Side chain swaps in a minibinder against L,D-transpeptidase 1

The binder covers a stretch of beta strand, a short helix and a tryptophan-bearing loop on the catalytic domain of L,D-transpeptidase 1 from Mycobacterium tuberculosis. This surface mixes charged side chains with nonpolar patches.

Target sequence: LIGVASISAHTFTVSRNGEVLRTMPASLGKPSRPTPIGSFHAMSKERTVVMDSRTIGIPLNSSDGYLLTAHYAVRVTWSGVYVHSAPWSVNSQGYANVSHGCINLSPDNAAWYFDAVTVGDPIEVV

Starting binder, 67 residues: MKIQLDKDKILNAFTTEDEDGNTEKEVVAKEPIIDEDGDIYYKLFYIDSYDEETGIYYALKPELVKQ

Computed backbone of the complex, before any changes:
């Protein structure tokens, strides 16, 4: 499997052997927190990832505070970029980049990719 | 061996649950390590314990992970 996340098109397109299997609406990192461009791969598959700024001493009410639960998460970078289910941003998926760097998919699309992907499969961000 | 984590040098923290239901608490250090070939590595710490009275996390020795 090869996944291609397009910052400008707001899509995550998955293909196998040169055939497109699915083009999914996506919301990537907002301009101040961009998703890194480059060649990556699926590093791990996690049913759930919790990102809680309080664990590093940042209060939730701070401008830098965050509390996020991501389901069907596929890790792209060790620093914390994931492809994951993001029901909160479905209205932005395909239209605008609103995340803090992660690649946000609808729950159904995230589950589909999570089930299909193998660790080591390429993930490109363009 | 337990290492006290300096919160000023932490980029991100995660609690993960893998496909088998195993959970981990992990912390990634802010500064990546770039070797002479241009390869990028991060220091990844696994959280061993948390002292609620002091607010201090204790982690195992870091693992270098290749981006």
């Amino acid at each position: 499997l090869i996944g291609v996340a397009s910052i400008s098109a707001h899509t995550f397109t998955v293909s196998r052997n040169g055939e497109v299997l699915r083009t999914m609406p996506a919301s990537l990192g907002k301009p101040s927190r961009p998703t890194p461009i480059g060649s990556f791969h699926a590093m791990s598959k996690e049913r759930t990832v919790v990102m809680d700024s309080r664990t590093i001493g940042i209060p939730l009410n701070s401008s830098d505070g965050y509390l996020l639960t991501a389901h069907y998460a596929v890790r792209v970078t060790w620093s914390g970029v994931y492809v994951h289910s993001a029901p909160w941003s479905v209205n932005s998926q395909g239209y605008a980049n609103v995340s803090h760097g992660c690649i946000n998919l609808s729950p159904d699309n995230a589950a589909w990719y999570f089930d299909a992907v193998t660790v080591g499969d390429p993930i490109e961000v363009v | 061996m337990k290492i006290q984590l300096d919160k000023d040098k932490i980029l991100n923290a995660f609690t993960t649950e893998d496909e088998d239901g195993n959970t981990e608490k992990e912390v990634v250090a802010k500064e990546p390590i770039i070797d002479e070939d241009g390869d990028i590595y991060y220091k990844l710490f696994y959280i061993d314990s948390y002292d609620e009275e002091t607010g201090i996390y204790y982690a195992l020795k870091p693992e270098l992970v290749k981006q």

All structures and binding changes described here are a computational model's predictions, not experimental observations.

At the start, the binder's second strand pairs with the target, its Thr15 and Glu17 making backbone hydrogen bonds to target Val50, Arg47 and Thr48. Binder Tyr42, Leu44 and Val65 gather around target Trp78. Every swap is in the binder, and each variant is built from and compared with the best design so far.

Q: What happens with Ala13 to Ile, Glu17 to Lys and Glu26 to Gln?

A: Computed binding goes down, and the starting design stays. Binder Ala13 rests on target Thr55, while Glu17 and Glu26 form salt bridges with target Arg47 and Arg75. The variant cannot be placed reliably. Removing both negative partners of those arginines is a plausible cause, though the bulkier isoleucine may contribute.

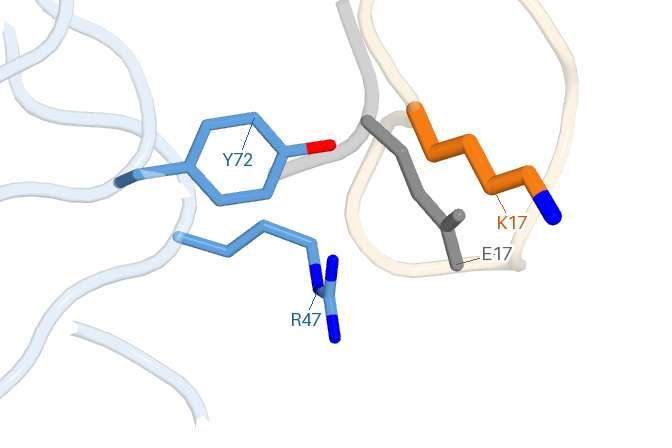
Glu17 to Lys near target Arg47 and Tyr72, with the old binder laid onto the new pose, the old side chain gray, the new one orange and target residues blue. The close-ups each come from a single predicted structure, whose polar contacts are dashed; the text follows the consensus of the predictions, so the two can differ.

Q: How do Lys7 to Ile and Glu24 to Arg fare?

A: The pair is predicted to be helpful, and both swaps are kept. Binder loop residue 7 goes from grazing target Ile56 and Gly57 to grazing Arg54 and Thr55, while position 24 has no lasting contact in either form. Binder Glu17 gains a hydrogen bond to target Thr48, although Asp18, Tyr42 and Tyr57 lose contacts. Isoleucine may suit the helix's nonpolar surface, but neither swap is tested alone.

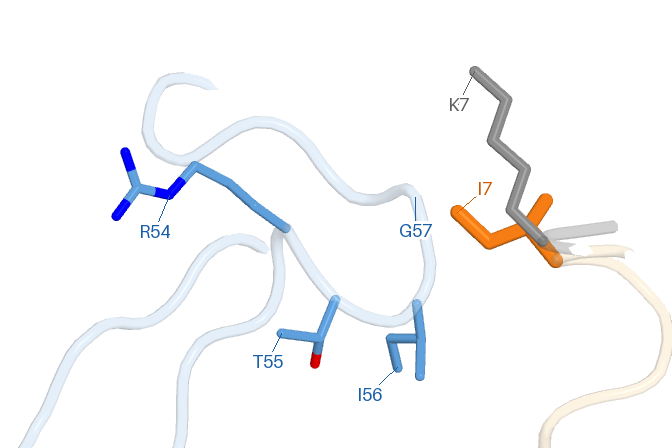
Lys7 to Ile beside target Arg54, Thr55, Ile56 and Gly57.

Q: What about Asn12 to Ser with Thr15 to Asn?

A: The calculation disfavors them, and they are dropped. Binder Asn12 lightly brushes the target's Trp78 loop, and Thr15 pairs with the backbone of target Val50. The new binding position is uncertain. Asparagine suits strands less well than threonine does, so the pairing may suffer.

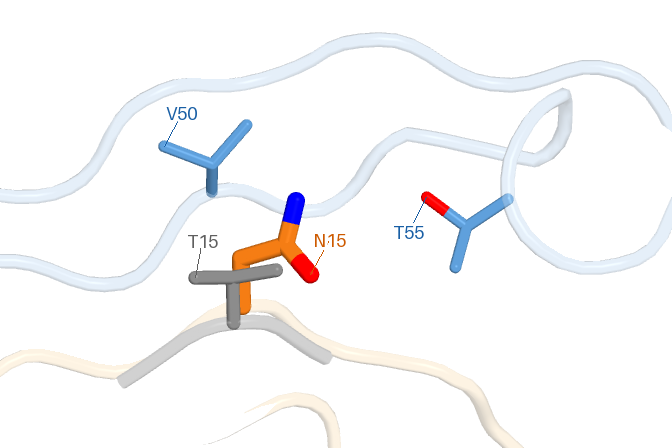
Thr15 to Asn with target Val50 and Thr55.

Q: What follows from Leu11 to Val, Asn12 to Ala and Asp35 to Glu?

A: Computed binding goes down sharply, so none is retained. Binder Leu11 lies against target Ser79, with Asn12 alongside, whereas Asp35 makes no regular contact. No dependable complex emerges. Shortening neighboring side chains on the second strand may loosen the fit against the target loop.

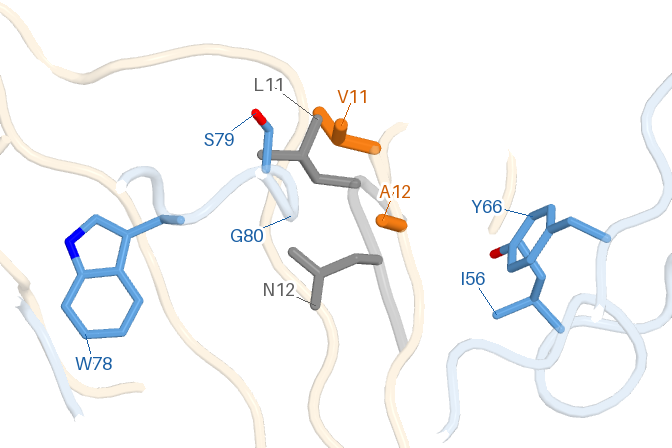
Asn12 to Ala and Leu11 to Val near target Ile56, Tyr66, Trp78, Ser79 and Gly80.

Q: How does the model treat Asn22 to Glu, Lys43 to Arg and Pro62 to Tyr?

A: They are predicted to be harmless but bring no clear gain, so the best design so far stands. None of these strand positions holds the target before or after, which fits the result. Elsewhere, binder Ile7 settles against target Thr55.

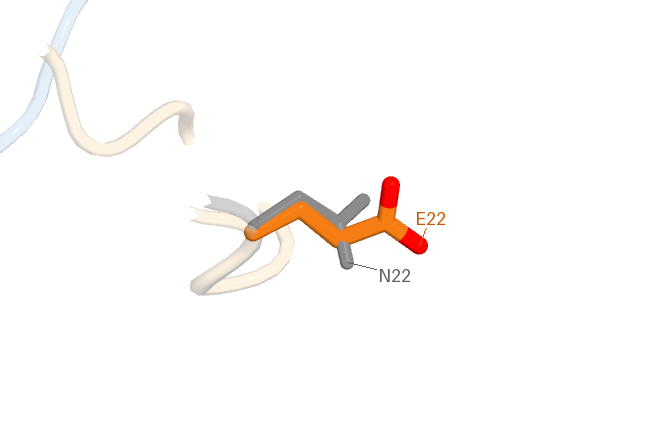
Asn22 to Glu, with no target residue close enough to draw.

Q: What do Glu26 to Asp and Gln67 to Lys do?

A: They are predicted to be very damaging and are discarded. Binder Glu26 pairs with target Arg75, despite lying near the like-charged target Glu46. The binder's terminal Gln67 touches target Met43 and Thr77 and hydrogen bonds to the Trp78 backbone. The variant has no trustworthy placement, but aspartate may be too short for the salt bridge, and lysine may replace the amide poorly.

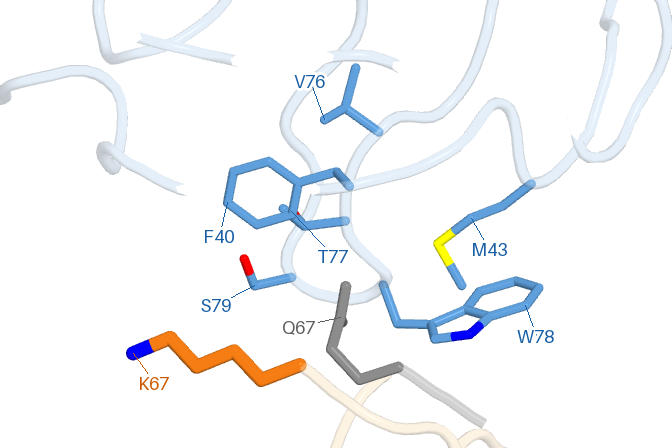
Gln67 to Lys among target Phe40, Met43, Val76, Thr77, Trp78 and Ser79.

Q: And Ile7 to Met, Asp20 to Tyr, Val65 to Met and Gln67 to Phe?

A: This set is strongly disfavored by the calculation and left behind. Binder Ile7 and Asp20 only skim the target, while Val65 and Gln67 hold its Trp78 loop. The model cannot settle on a new arrangement. Larger side chains might crowd that loop, and phenylalanine lacks glutamine's hydrogen-bonding amide.

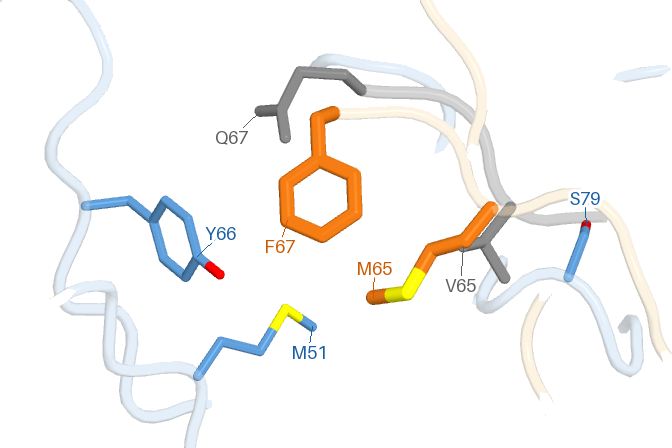
Gln67 to Phe and Val65 to Met, with the old binder laid onto the new pose, near target Met51, Tyr66 and Ser79.

Q: What comes of Leu11 to Gln and Asp18 to Lys?

A: Computed binding goes down steeply, and neither is kept. Binder Leu11 leans on target Ser79, and Asp18 sits at the fringe of target Lys45, Glu46 and Arg47. The new contacts are uncertain. Glutamine may sacrifice nonpolar packing, while lysine may be repelled by the nearby positive charges.

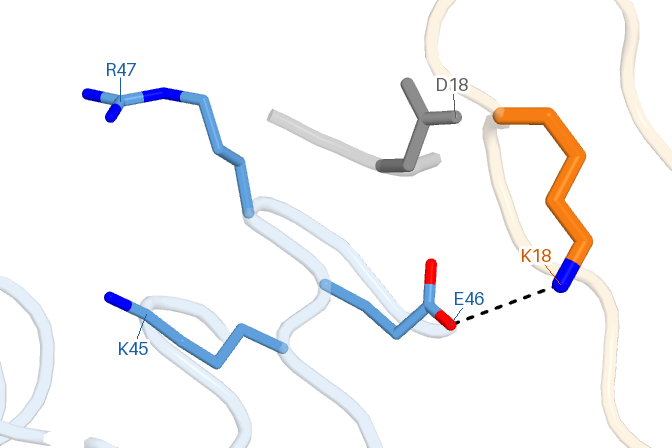
Asp18 to Lys beside target Lys45, Glu46 and Arg47.

Q: How do Asp6 to Lys, Thr23 to Glu, Ala29 to Thr and Pro62 to Tyr fare?

A: Computed binding goes up slightly, and all four carry forward. None of these strand residues consistently meets the target in either form. Binder Ile7 gains packing against target Thr55, but that also appears in the earlier neutral variant, so the contacts do not explain the gain.

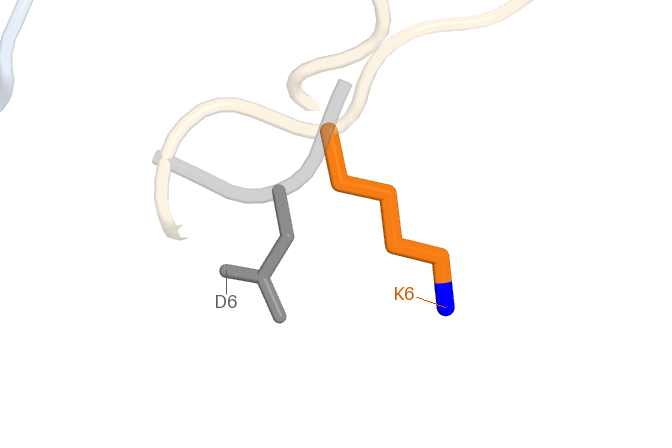
Asp6 to Lys, with no target residue within drawing range.

Q: What happens with Gln4 to Lys and Glu26 to Asn?

A: The pair is predicted to be very harmful and is set aside. Position 4 stays off the interface, but Asn26 loses the salt bridge that Glu26 makes with target Arg75. The binder shifts: its Asn12 now bonds to Arg75, its Ile7 trades target Thr55 and Ile56 for Ile58, and its Phe14 leaves target Val49. This suggests that the salt bridge helps keep the binder aligned.

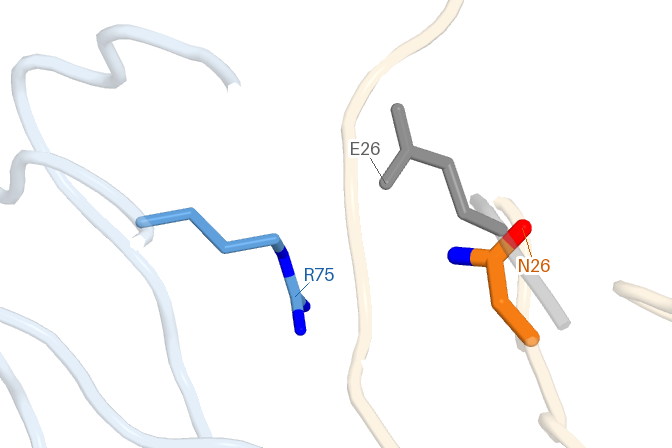
Glu26 to Asn with target Arg75.

Q: What about Thr16 to Lys, Gly21 to Trp and Gln67 to Thr?

A: The calculation heavily disfavors them, so they are not adopted. Binder Thr16 fits against target Glu46 and Val49, Gly21 just reaches target Arg47, and Gln67 bonds to the backbone of target Val76 and Trp78. With no reliable new structure, crowding at 16 or 21 and insufficient reach at 67 all remain possible causes.

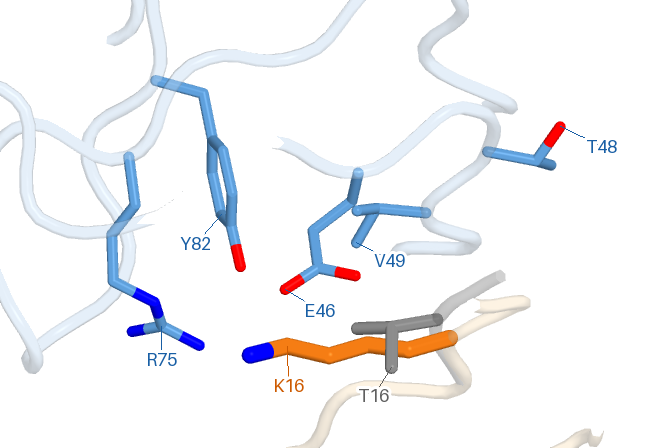
Thr16 to Lys near target Glu46, Thr48, Val49, Arg75 and Tyr82.

Q: Where do Leu11 to Tyr, Phe14 to Val, Val65 to Ala and Gln67 to Val lead?

A: Computed binding goes far down, and the best design so far is unchanged. All four original residues contact the target, with Phe14 nestling against target Val49, Gly80 and Tyr82. The variant's placement is doubtful. Smaller side chains at 14 and 65 probably give up nonpolar contact, though the other swaps may matter as much.

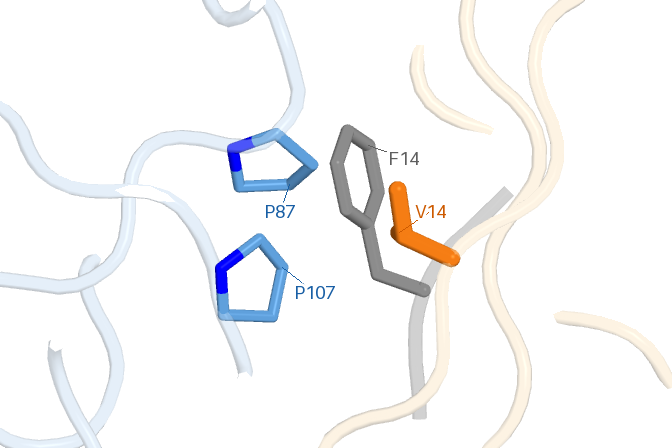
Phe14 to Val, with the old binder laid onto the new pose, near target Pro87 and Pro107.

Q: What do Asn22 to Glu, Val27 to Ala and Lys43 to Arg do?

A: They are predicted to be advantageous, and all are kept. None makes a stable target contact before or after, but binder Glu17 gains packing against target Arg47. The effect may be indirect. The swaps at 22 and 43 also belong to the neutral variant, which hints at Ala27, but the background differs, so credit cannot be assigned.

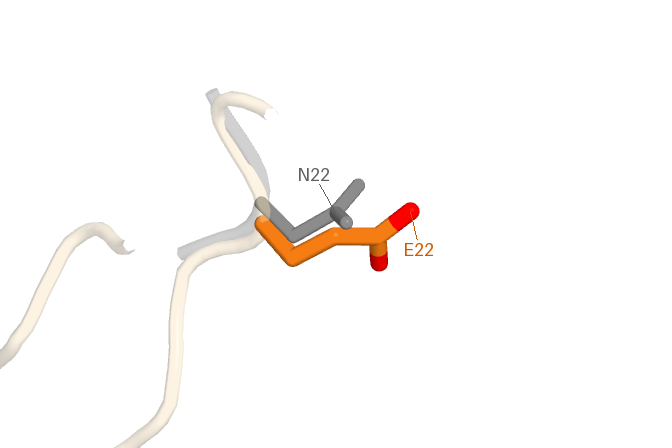
Asn22 to Glu, with no target residue near enough to show.

Q: How does the model treat Ile7 to Glu and Thr16 to Met?

A: They are predicted to be harmful and are dropped. Binder Ile7 sits against target Thr55 and Ile56, whereas Glu7 only grazes Thr55. Met16 keeps threonine's contacts with target Glu46 and Val49, but binder Glu17 loses its Arg47 packing and Thr48 hydrogen bond, and Glu19 its packing against target Lys45. A charge may suit the helix poorly, and methionine may disturb the strand.

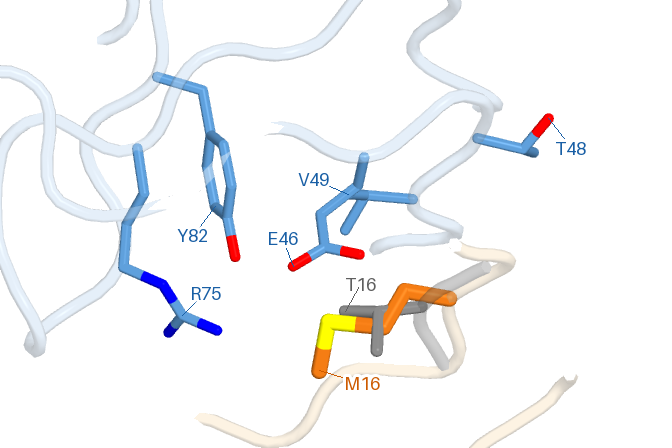
Thr16 to Met near target Glu46, Thr48, Val49, Arg75 and Tyr82.

The best design overall carries Asp6 to Lys, Lys7 to Ile, Asn22 to Glu, Thr23 to Glu, Glu24 to Arg, Val27 to Ala, Ala29 to Thr, Lys43 to Arg and Pro62 to Tyr. Its computed binding is far better than the starting design's, and its interface is modelled with moderate confidence. Here binder Arg24 forms a salt bridge with target Glu46, though it also lies near the like-charged target Arg75.

Final sequence: MKIQLKIDKILNAFTTEDEDGEERKEAVTKEPIIDEDGDIYYRLFYIDSYDEETGIYYALKYELVKQ

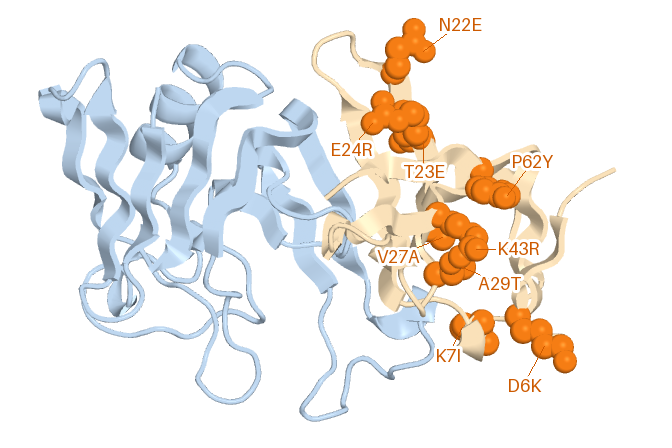
The whole final complex, with the target pale blue, the binder pale orange and side chains that differ from the start as orange spheres.

Q: What does this target want from a binder?

A: The predictions favor a binder strand paired with the target's backbone through Thr15 and Glu17, supported by nonpolar Leu11, aromatic Phe14 and compact Thr16. They favor glutamates at binder positions 17, 19 and 26, facing target Arg47, Lys45 and Arg75, and isoleucine at 7 against the helix. Around target Trp78, the preferred designs keep hydrophobic Tyr42, Leu44 and Val65, plus the amide of Gln67.

Since swaps always come in groups, these preferences are inferences, and positions 19, 42 and 44 are never varied. The calculation argues against shortening or neutralizing Glu26, replacing Leu11 or Gln67, shrinking Phe14, or placing lysine at positions 16 to 18. Its gains come from variants that preserve the central contacts and alter the rim or positions outside the interface.